Q: How does a minibinder hold a surface that mixes greasy side chains with amides and charges of both signs? The target is a bacterial methylated-DNA--protein-cysteine methyltransferase.

Target sequence: MQVLKAPFGNLYIYADKDFLLAVSFRQIDAINAKVDDNHPILKQTTQQLDDYFSGNCRTFDLPLQPQGTQFQQQVWQQLQKIDYGTTANYGQVAAAIGNPKAVRAVGNANNKNPIVIVIPCHRVIGASGQLVGYGGGLPVKEWLLNHEQKYA

Starting binder: MTERERNEAQIVVLRAELARKERENAPAIAQLRAELAKRGLGPKDGAPGTPLEARLQARIDRYESEIIQLKIAIRVLQ

Backbone model:
């Protein structure tokens, strides 16, 4: 595990030996993982996130393996196609995964993204531009969107 | 006891907990989803709708989060 201090609070980063598994706003209680300053994937992740918060990283190059259902993984893969400093709405994501009626389910999958920021669930907003939900709370979602606009 | 031996013992415990939670959570989630379906519920913008719908969805989310956290925990220890 690694802990990264972000402008809005701590991020908790979890990896196995081959993949990044989670970037979370809360520590995962089921894991009694120690901080590992020598883990290559945790080091890559913290470096790229530090660069992201400095405005010096617009794309992530990390080996991801988010845990979830097949539907959740389809949504999270589609989220990764939303470019830095842009947004999509929930209906557009639902249409892009071939299930245009699944707008609520997309919203739920978006809020369950285990690898926040790197998989850009904060870039999905309501059709009128409104912020609907976010696993880290709407103030964090707003911060991330404003941050990306500043450096776009 | 080595770190590997401790991790393997903890993985056995976590796998048993995961199996139990999957078995217990499935019918609870199904009941909550059936309750949401009865209330005629397509959100316009991915929102959960009414406050009741939000509470039912939050209960589903807690059940599903337990499963995902256990899966991540097992992977981290392997």
């Amino acid at each position: 595990m690694q802990v990264l201090k972000a402008p809005f609070g701590n991020l908790y980063i979890y990896a196995d030996k081959d993949f990044l598994l989670a970037v979370s706003f809360r520590q995962i209680d089921a894991i009694n993982a120690k901080v590992d300053d020598n883990h290559p994937i945790l080091k890559q992740t913290t470096q790229q996130l530090d660069d992201y918060f400095s405005g010096n990283c617009r794309t992530f190059d990390l080996p991801l393996q988010p845990q979830g259902t097949q539907f959740q993984q389809q949504v999270w893969q589609q989220l990764q196609k939303i470019d830095y400093g842009t947004t999509a709405n929930y209906g557009q994501v639902a249409a892009a995964i071939g299930n245009p009626k699944a707008v609520r389910a997309v919203g739920n999958a978006n809020n369950k993204n285990p690898i926040v920021i790197v998989i850009p669930c904060h870039r999905v907003i309501g059709a009128s531009g409104q912020l609907v939900g976010y696993g880290g709370g709407l103030p964090v979602k707003e911060w991330l969107l404003n941050h990306e606009q500043k450096y776009a | 006891m080595t770190e590997r031996e401790r991790n393997e013992a903890q993985i056995v415990v976590l796998r048993a907990e995961l199996a139990r939670k999957e078995r217990e959570n499935a019918p609870a989630i199904a009941q909550l989803r059936a309750e949401l379906a009865k209330r005629g519920l397509g959100p316009k913008d991915g929102a959960p709708g009414t406050p009741l719908e939000a509470r039912l969805q939050a209960r589903i989310d807690r059940y599903e989060s337990e499963i995902i956290q256990l899966k991540i925990a097992i992977r981290v220890l392997q």

A: It must cover the nonpolar parts while giving polar groups partners to replace water. Here the binder's second helix lies along target Leu21, Ile28 and Ile31, with charged contacts at target Asp16, Arg104 and Lys112. Every structure and binding effect discussed is computed, not measured. Each variant is compared with the parent, the best design so far.

Q: What does R75Q do?

A: Predicted affinity is lower. Binder Arg75, in the second helix, forms a salt bridge with target Asp16, rests on Leu21 and hydrogen-bonds to Gln65 and Gln67. Glutamine reaches the same partners but offers Asp16 only a neutral hydrogen bond, so the missing charge probably matters.

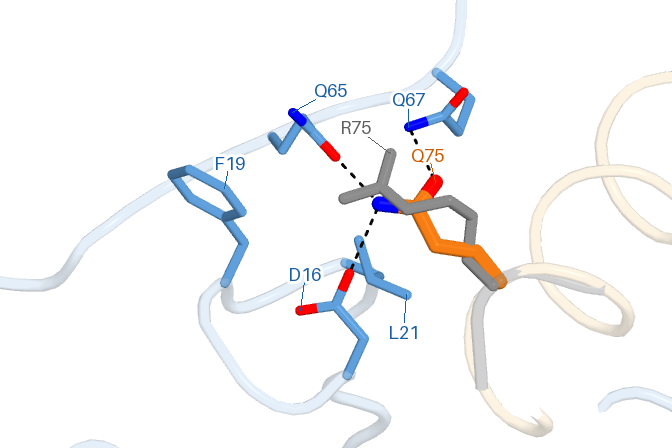
R75Q near target Asp16, Leu21, Gln65 and Gln67, with the old side chain gray, the new one orange and target residues blue. The close-ups each come from a single predicted structure, whose polar contacts are dashed; the text goes by what most predictions agree on, which may be fewer bonds.

Q: And R75Y?

A: A large predicted loss, with no reliable binding pose. A rigid, uncharged ring presumably cannot replace arginine's flexible reach to target Asp16.

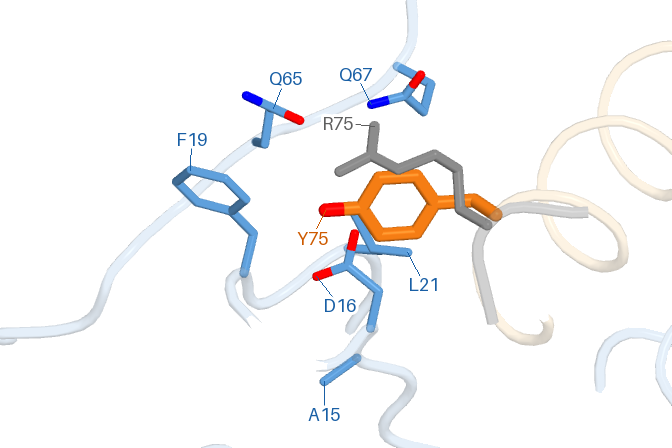
R75Y laid onto the parent's pose, near target Asp16, Leu21 and Gln67.

Q: What about A47L/E64R/R75S?

A: It is predicted to bind far worse and cannot be placed with confidence. Binder loop residue Ala47 only grazes the target, but Glu64 and Arg75 form salt bridges with target Lys112 and Asp16. Reversing one charge and removing the other could each hurt, though their effects cannot be separated.

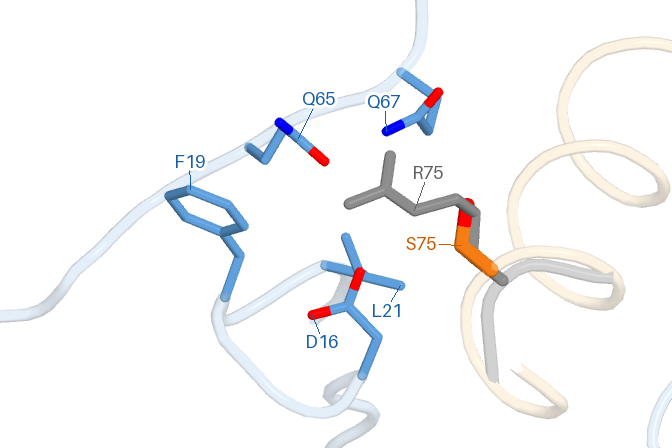
R75S near target Asp16, Gln65 and Gln67.

Q: And I68V/R75W/V76D?

A: Predicted affinity falls, and the binder sits differently. In the parent, Ile68 skims target Gln67, Arg75 pairs with Asp16, and Val76 lies against Tyr14 and Ile31. Now binder Trp75 meets target Ala6 and Pro7, while Val68 and Asp76 make faint contacts elsewhere. Losing a salt bridge and charging a nonpolar contact may both disfavor the original site.

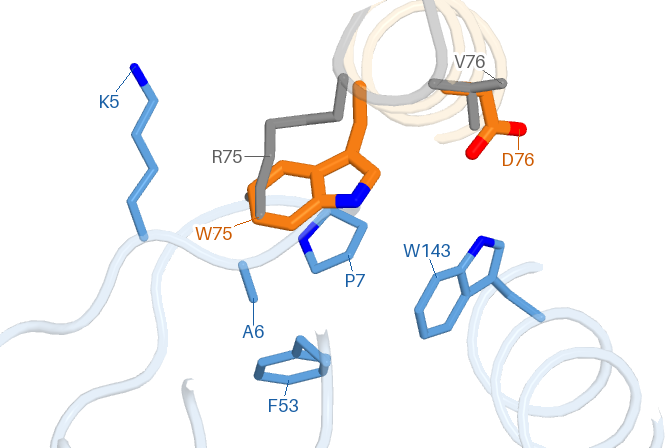
R75W and V76D, with the old binder laid onto the new pose, near target Ala6, Pro7 and Trp143.

Q: How does I72Y fare?

A: The predicted loss is large, and no dependable pose emerges. Binder Ile72, in the second helix, nestles against target Leu21, Ile28 and Gln67, a space that may be too tight for tyrosine.

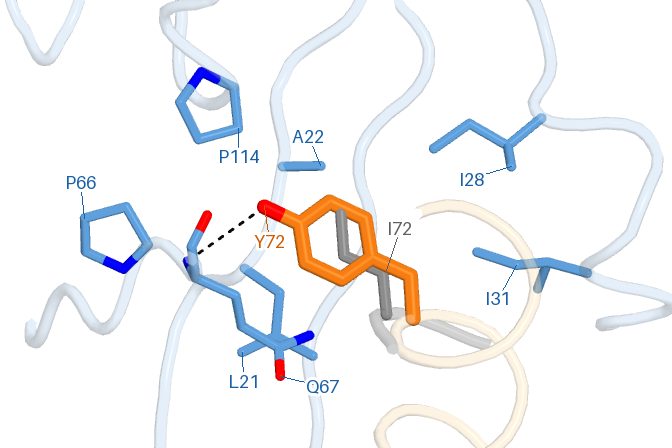
I72Y near target Leu21, Ile28 and Gln67.

Q: And L41V?

A: Predicted affinity is essentially unchanged. Either side chain in this binder loop just brushes target Arg104, so there seems little to lose.

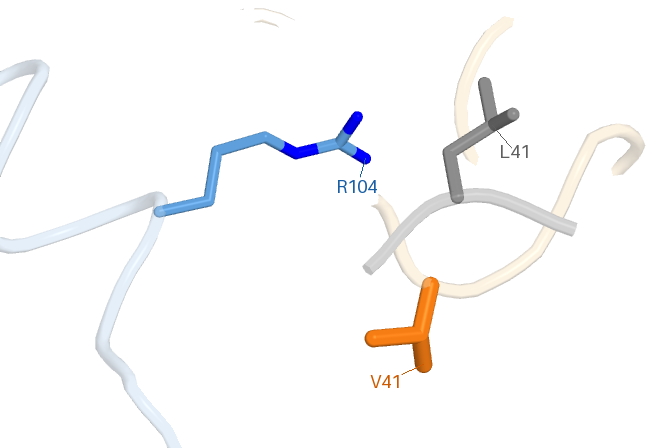
L41V beside target Arg104.

Q: What happens with L36D?

A: A predicted gain, making this the parent. Leu36, in the binder's first helix, grazes target Arg104, whereas aspartate has no lasting contact. The pose shifts: binder Gln10 hydrogen-bonds to the backbone of target Ala30, and binder Lys44 meets target Phe71 and Ala102. Binder Glu53 loses its salt bridge to target Arg104, and binder Gln69 loosens from target Ile28. Any benefit appears indirect.

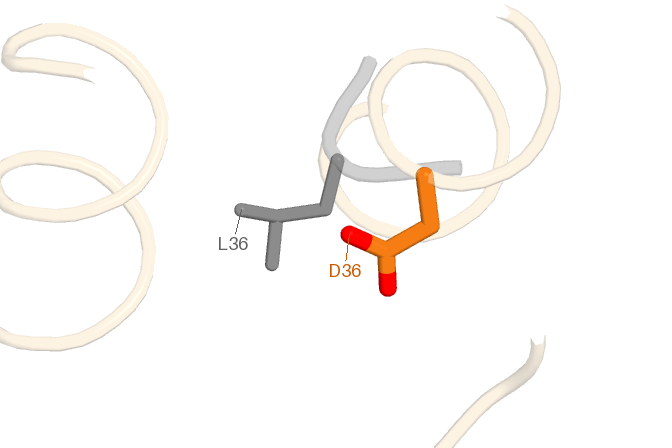
L36D, with the old binder laid onto the new pose and no target residue close enough to draw.

Q: What about Q10Y/K44D/I72W?

A: Predicted affinity is much lower, with no trustworthy pose. The changes replace the binder's partner for the target Ala30 backbone, reverse a loop charge beside target Phe71, and put a bulky ring by target Leu21 and Ala22. Crowding at binder position 72 would fit the tyrosine result, but is not isolated here.

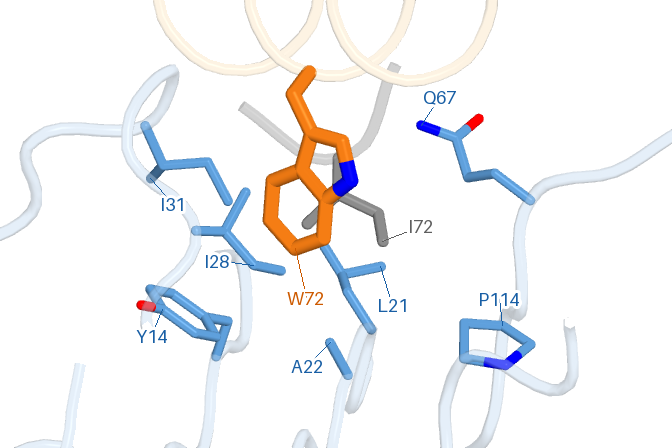
I72W near target Leu21, Ala22, Ile28 and Gln67.

Q: And I68V/Q69R/A73V, all in the second helix?

A: This variant is predicted to bind worse. Binder Ile68 now lies against target Trp76 and Lys112, and the shorter valine gives that up. Binder Arg69 gains contact with target Ile28, while position 73 trades target Ile31 for Asp29. Binder Gln10 and Lys44 also lose contacts. Poorer nonpolar packing is plausible, but no single change can be blamed.

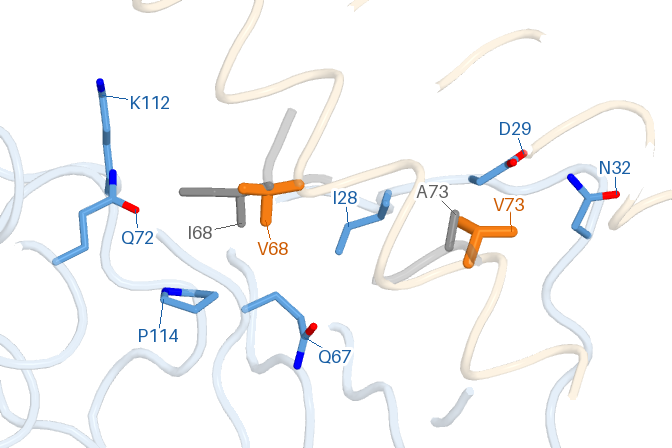
I68V and A73V near target Ile28, Asp29, Gln67 and Lys112.

Q: What does Q69P do?

A: It brings a predicted loss. Proline touches target Ile28 more than glutamine does, but binder Ile68 leaves target Lys112 and binder Lys44 leaves target Ala102. Lacking a backbone NH, proline may distort the helix.

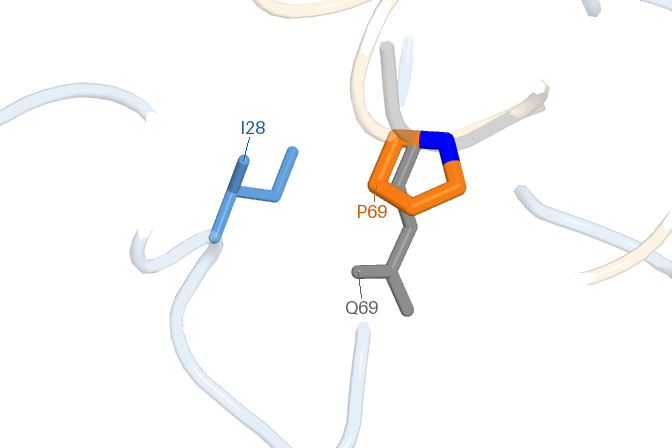
Q69P beside target Ile28.

Q: And K44A?

A: Predicted affinity stays about level. Binder Lys44 leans on target Phe71, Ala102 and Ala105, while alanine only skims Lys101, Ala102 and Val103. The lysine's contacts seem dispensable.

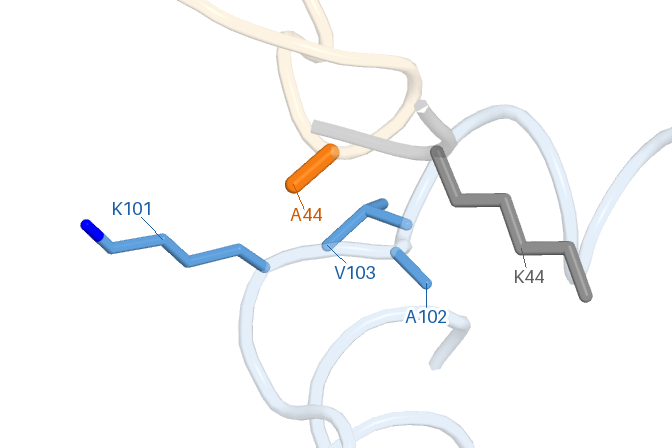
K44A, with the old binder laid onto the new pose, near target Lys101, Ala102 and Val103.

Q: How about L32F?

A: No clear predicted difference. Leu32, in the binder's first helix, makes no steady contact, and phenylalanine just reaches target Arg104. Binder Gln57 gains a hydrogen bond to target Asn108 while binder Lys44 loses its packing, apparently to little net effect.

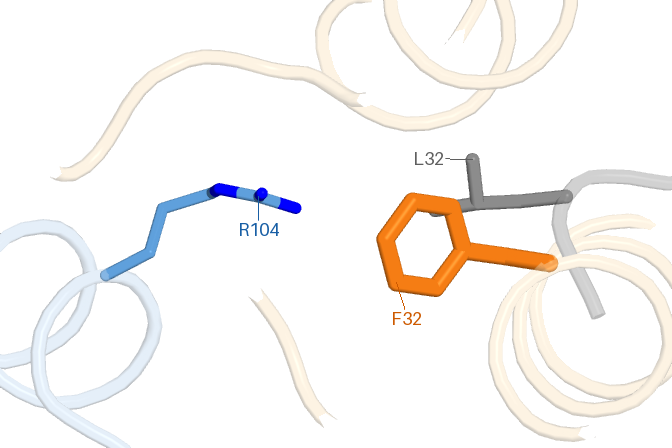
L32F beside target Arg104.

Q: And Q10H?

A: It is predicted to bind about as well. Histidine preserves this first-helix hydrogen bond to the backbone of target Ala30 and adds contact with Ile31, while binder Lys44 slips off target Ala102 and Ala105. Either polar side chain seems adequate.

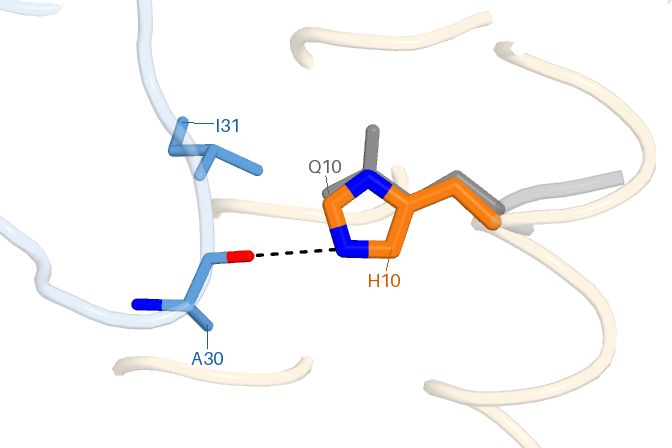
Q10H near target Ala30 and Ile31.

Q: What about R75K?

A: Predicted affinity holds steady. Lysine retains the salt bridge to target Asp16, the contact with Leu21 and the hydrogen bond to Gln65, though not the one to Gln67. Set beside glutamine and tyrosine, this suggests that a long, positive side chain is what counts.

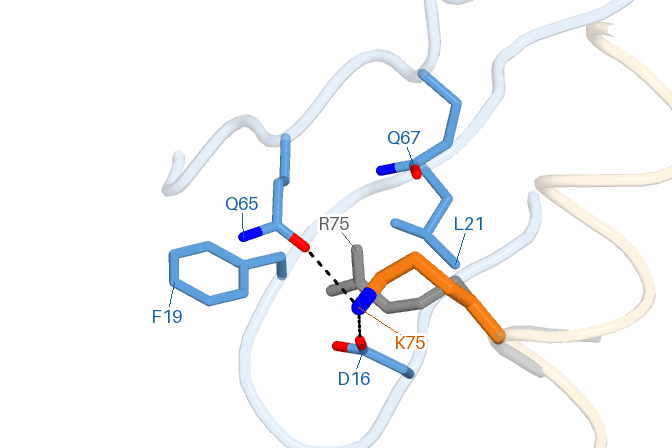
R75K near target Asp16, Leu21, Gln65 and Gln67.

Q: And K44D alone?

A: Neither a predicted gain nor a loss. Aspartate gives up target Phe71, Ala102 and Ala105 and merely brushes Lys101. This change alone therefore does not account for the Q10Y/K44D/I72W result.

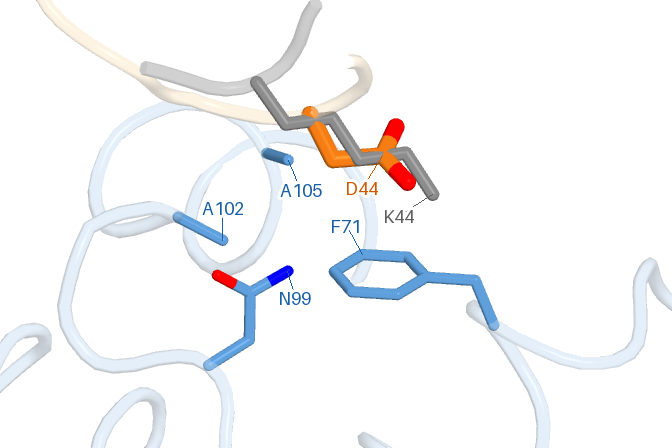
K44D near target Phe71, Ala102 and Ala105.

Q: How does K44Y/L52I/D61S fare?

A: Predicted affinity is much the same. Binder Tyr44 rests on target Phe71 and Ala105, and position 52 stays off the interface. Binder Ser61 swaps a salt bridge with target Lys112 for a hydrogen bond, while binder Glu64 loses its bridge and Ile68 its contact there. Gains and losses may cancel, or all be small.

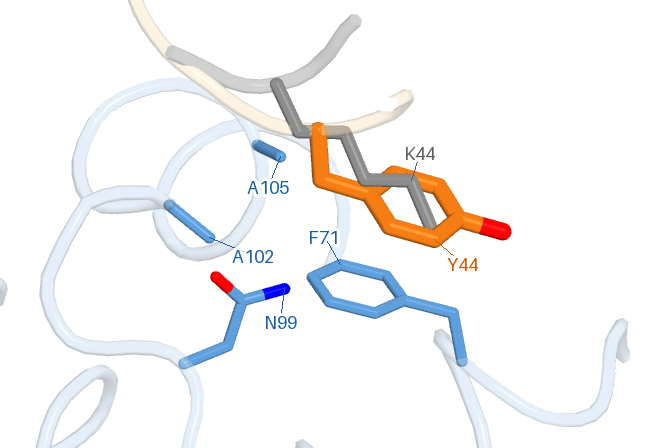
K44Y near target Phe71, Ala102 and Ala105.

Q: And D36L/K44Y/G49K?

A: Predicted affinity is higher, and this becomes the parent. Binder Tyr44 again lies on target Phe71 and Ala105, while positions 36 and 49 have no steady contact before or after. Binder Asp45 now meets target Lys101, binder Gly46 forms a backbone-to-backbone hydrogen bond with that lysine, and binder Glu64 hydrogen-bonds to target Gln72. The loop may be better seated, but the credit belongs to the combination, which also undoes L36D.

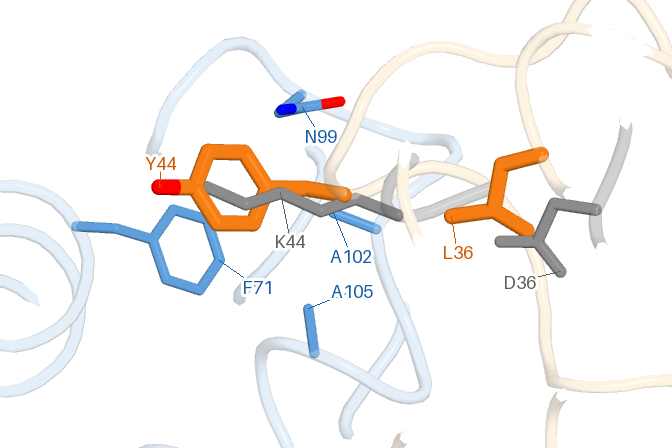
K44Y and D36L, with target Phe71, Ala102 and Ala105.

Q: What about P48M/I72V/A73L?

A: A large predicted loss. Binder loop residue Pro48 rests on target Arg104, and methionine does not. Binder Val72 keeps target Leu21 and Gln67 but loses Ala22 and Ile28, and position 73 moves from target Ile31 to Ala30. Binder Gln10 loses its hydrogen bond, and Ile68 leaves target Trp76 and Lys112. The fit seems to loosen widely, with no one change isolated.

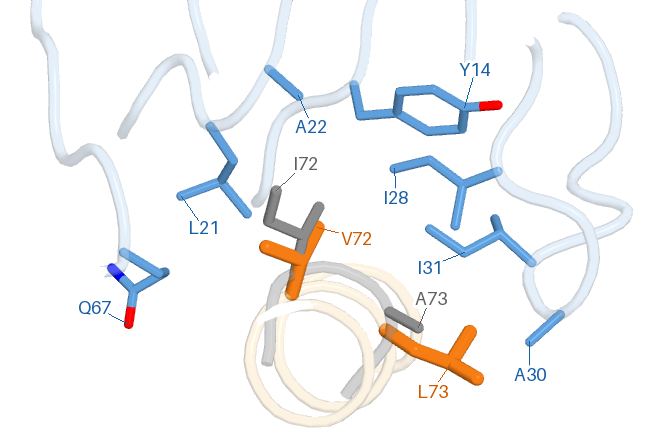
I72V and A73L near target Leu21, Ala22, Ile28, Ala30 and Ile31.

Q: Which design is best overall?

A: The D36L/K44Y/G49K variant, predicted to bind far better than the start, with a confidently modelled interface. Since Leu36 is restored, its net changes are K44Y/G49K.

Final binder: MTERERNEAQIVVLRAELARKERENAPAIAQLRAELAKRGLGPYDGAPKTPLEARLQARIDRYESEIIQLKIAIRVLQ

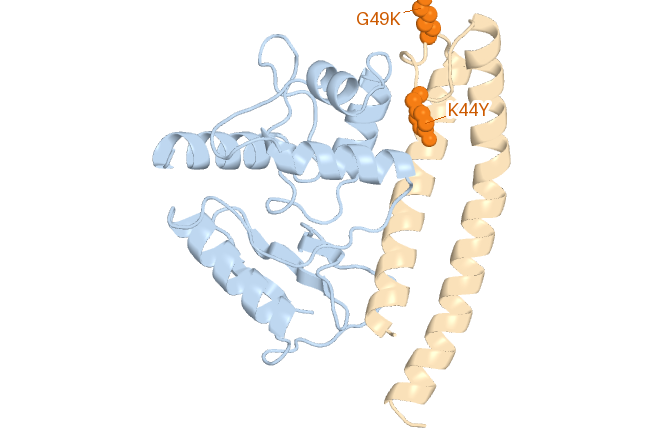
The whole final complex, with the target pale blue, the binder pale orange and side chains that differ from the start as orange spheres.

Q: What does this target want from a binder?

A: The predictions favor an unbroken second helix with a long positive side chain at 75, arginine or lysine, facing target Asp16, and isoleucine at 72 against target Leu21 and Ile28. Binder Ile68, Ala73 and Val76 extend the nonpolar face over target Trp76, Ile31 and Tyr14, and binder Asp61 and Glu64 pair with target Lys112, though none of these is changed alone.

At the edges, glutamine or histidine at binder position 10 suits the target Ala30 backbone. Binder position 44 is tolerant, but the best prediction has tyrosine there on target Phe71, together with Lys49 and a loop lying along target Lys101 and Arg104. In the binder, the predictions argue against losing the charge at 75, aromatic bulk at 72, proline at 69, and resizing several of the helix's contact residues at once.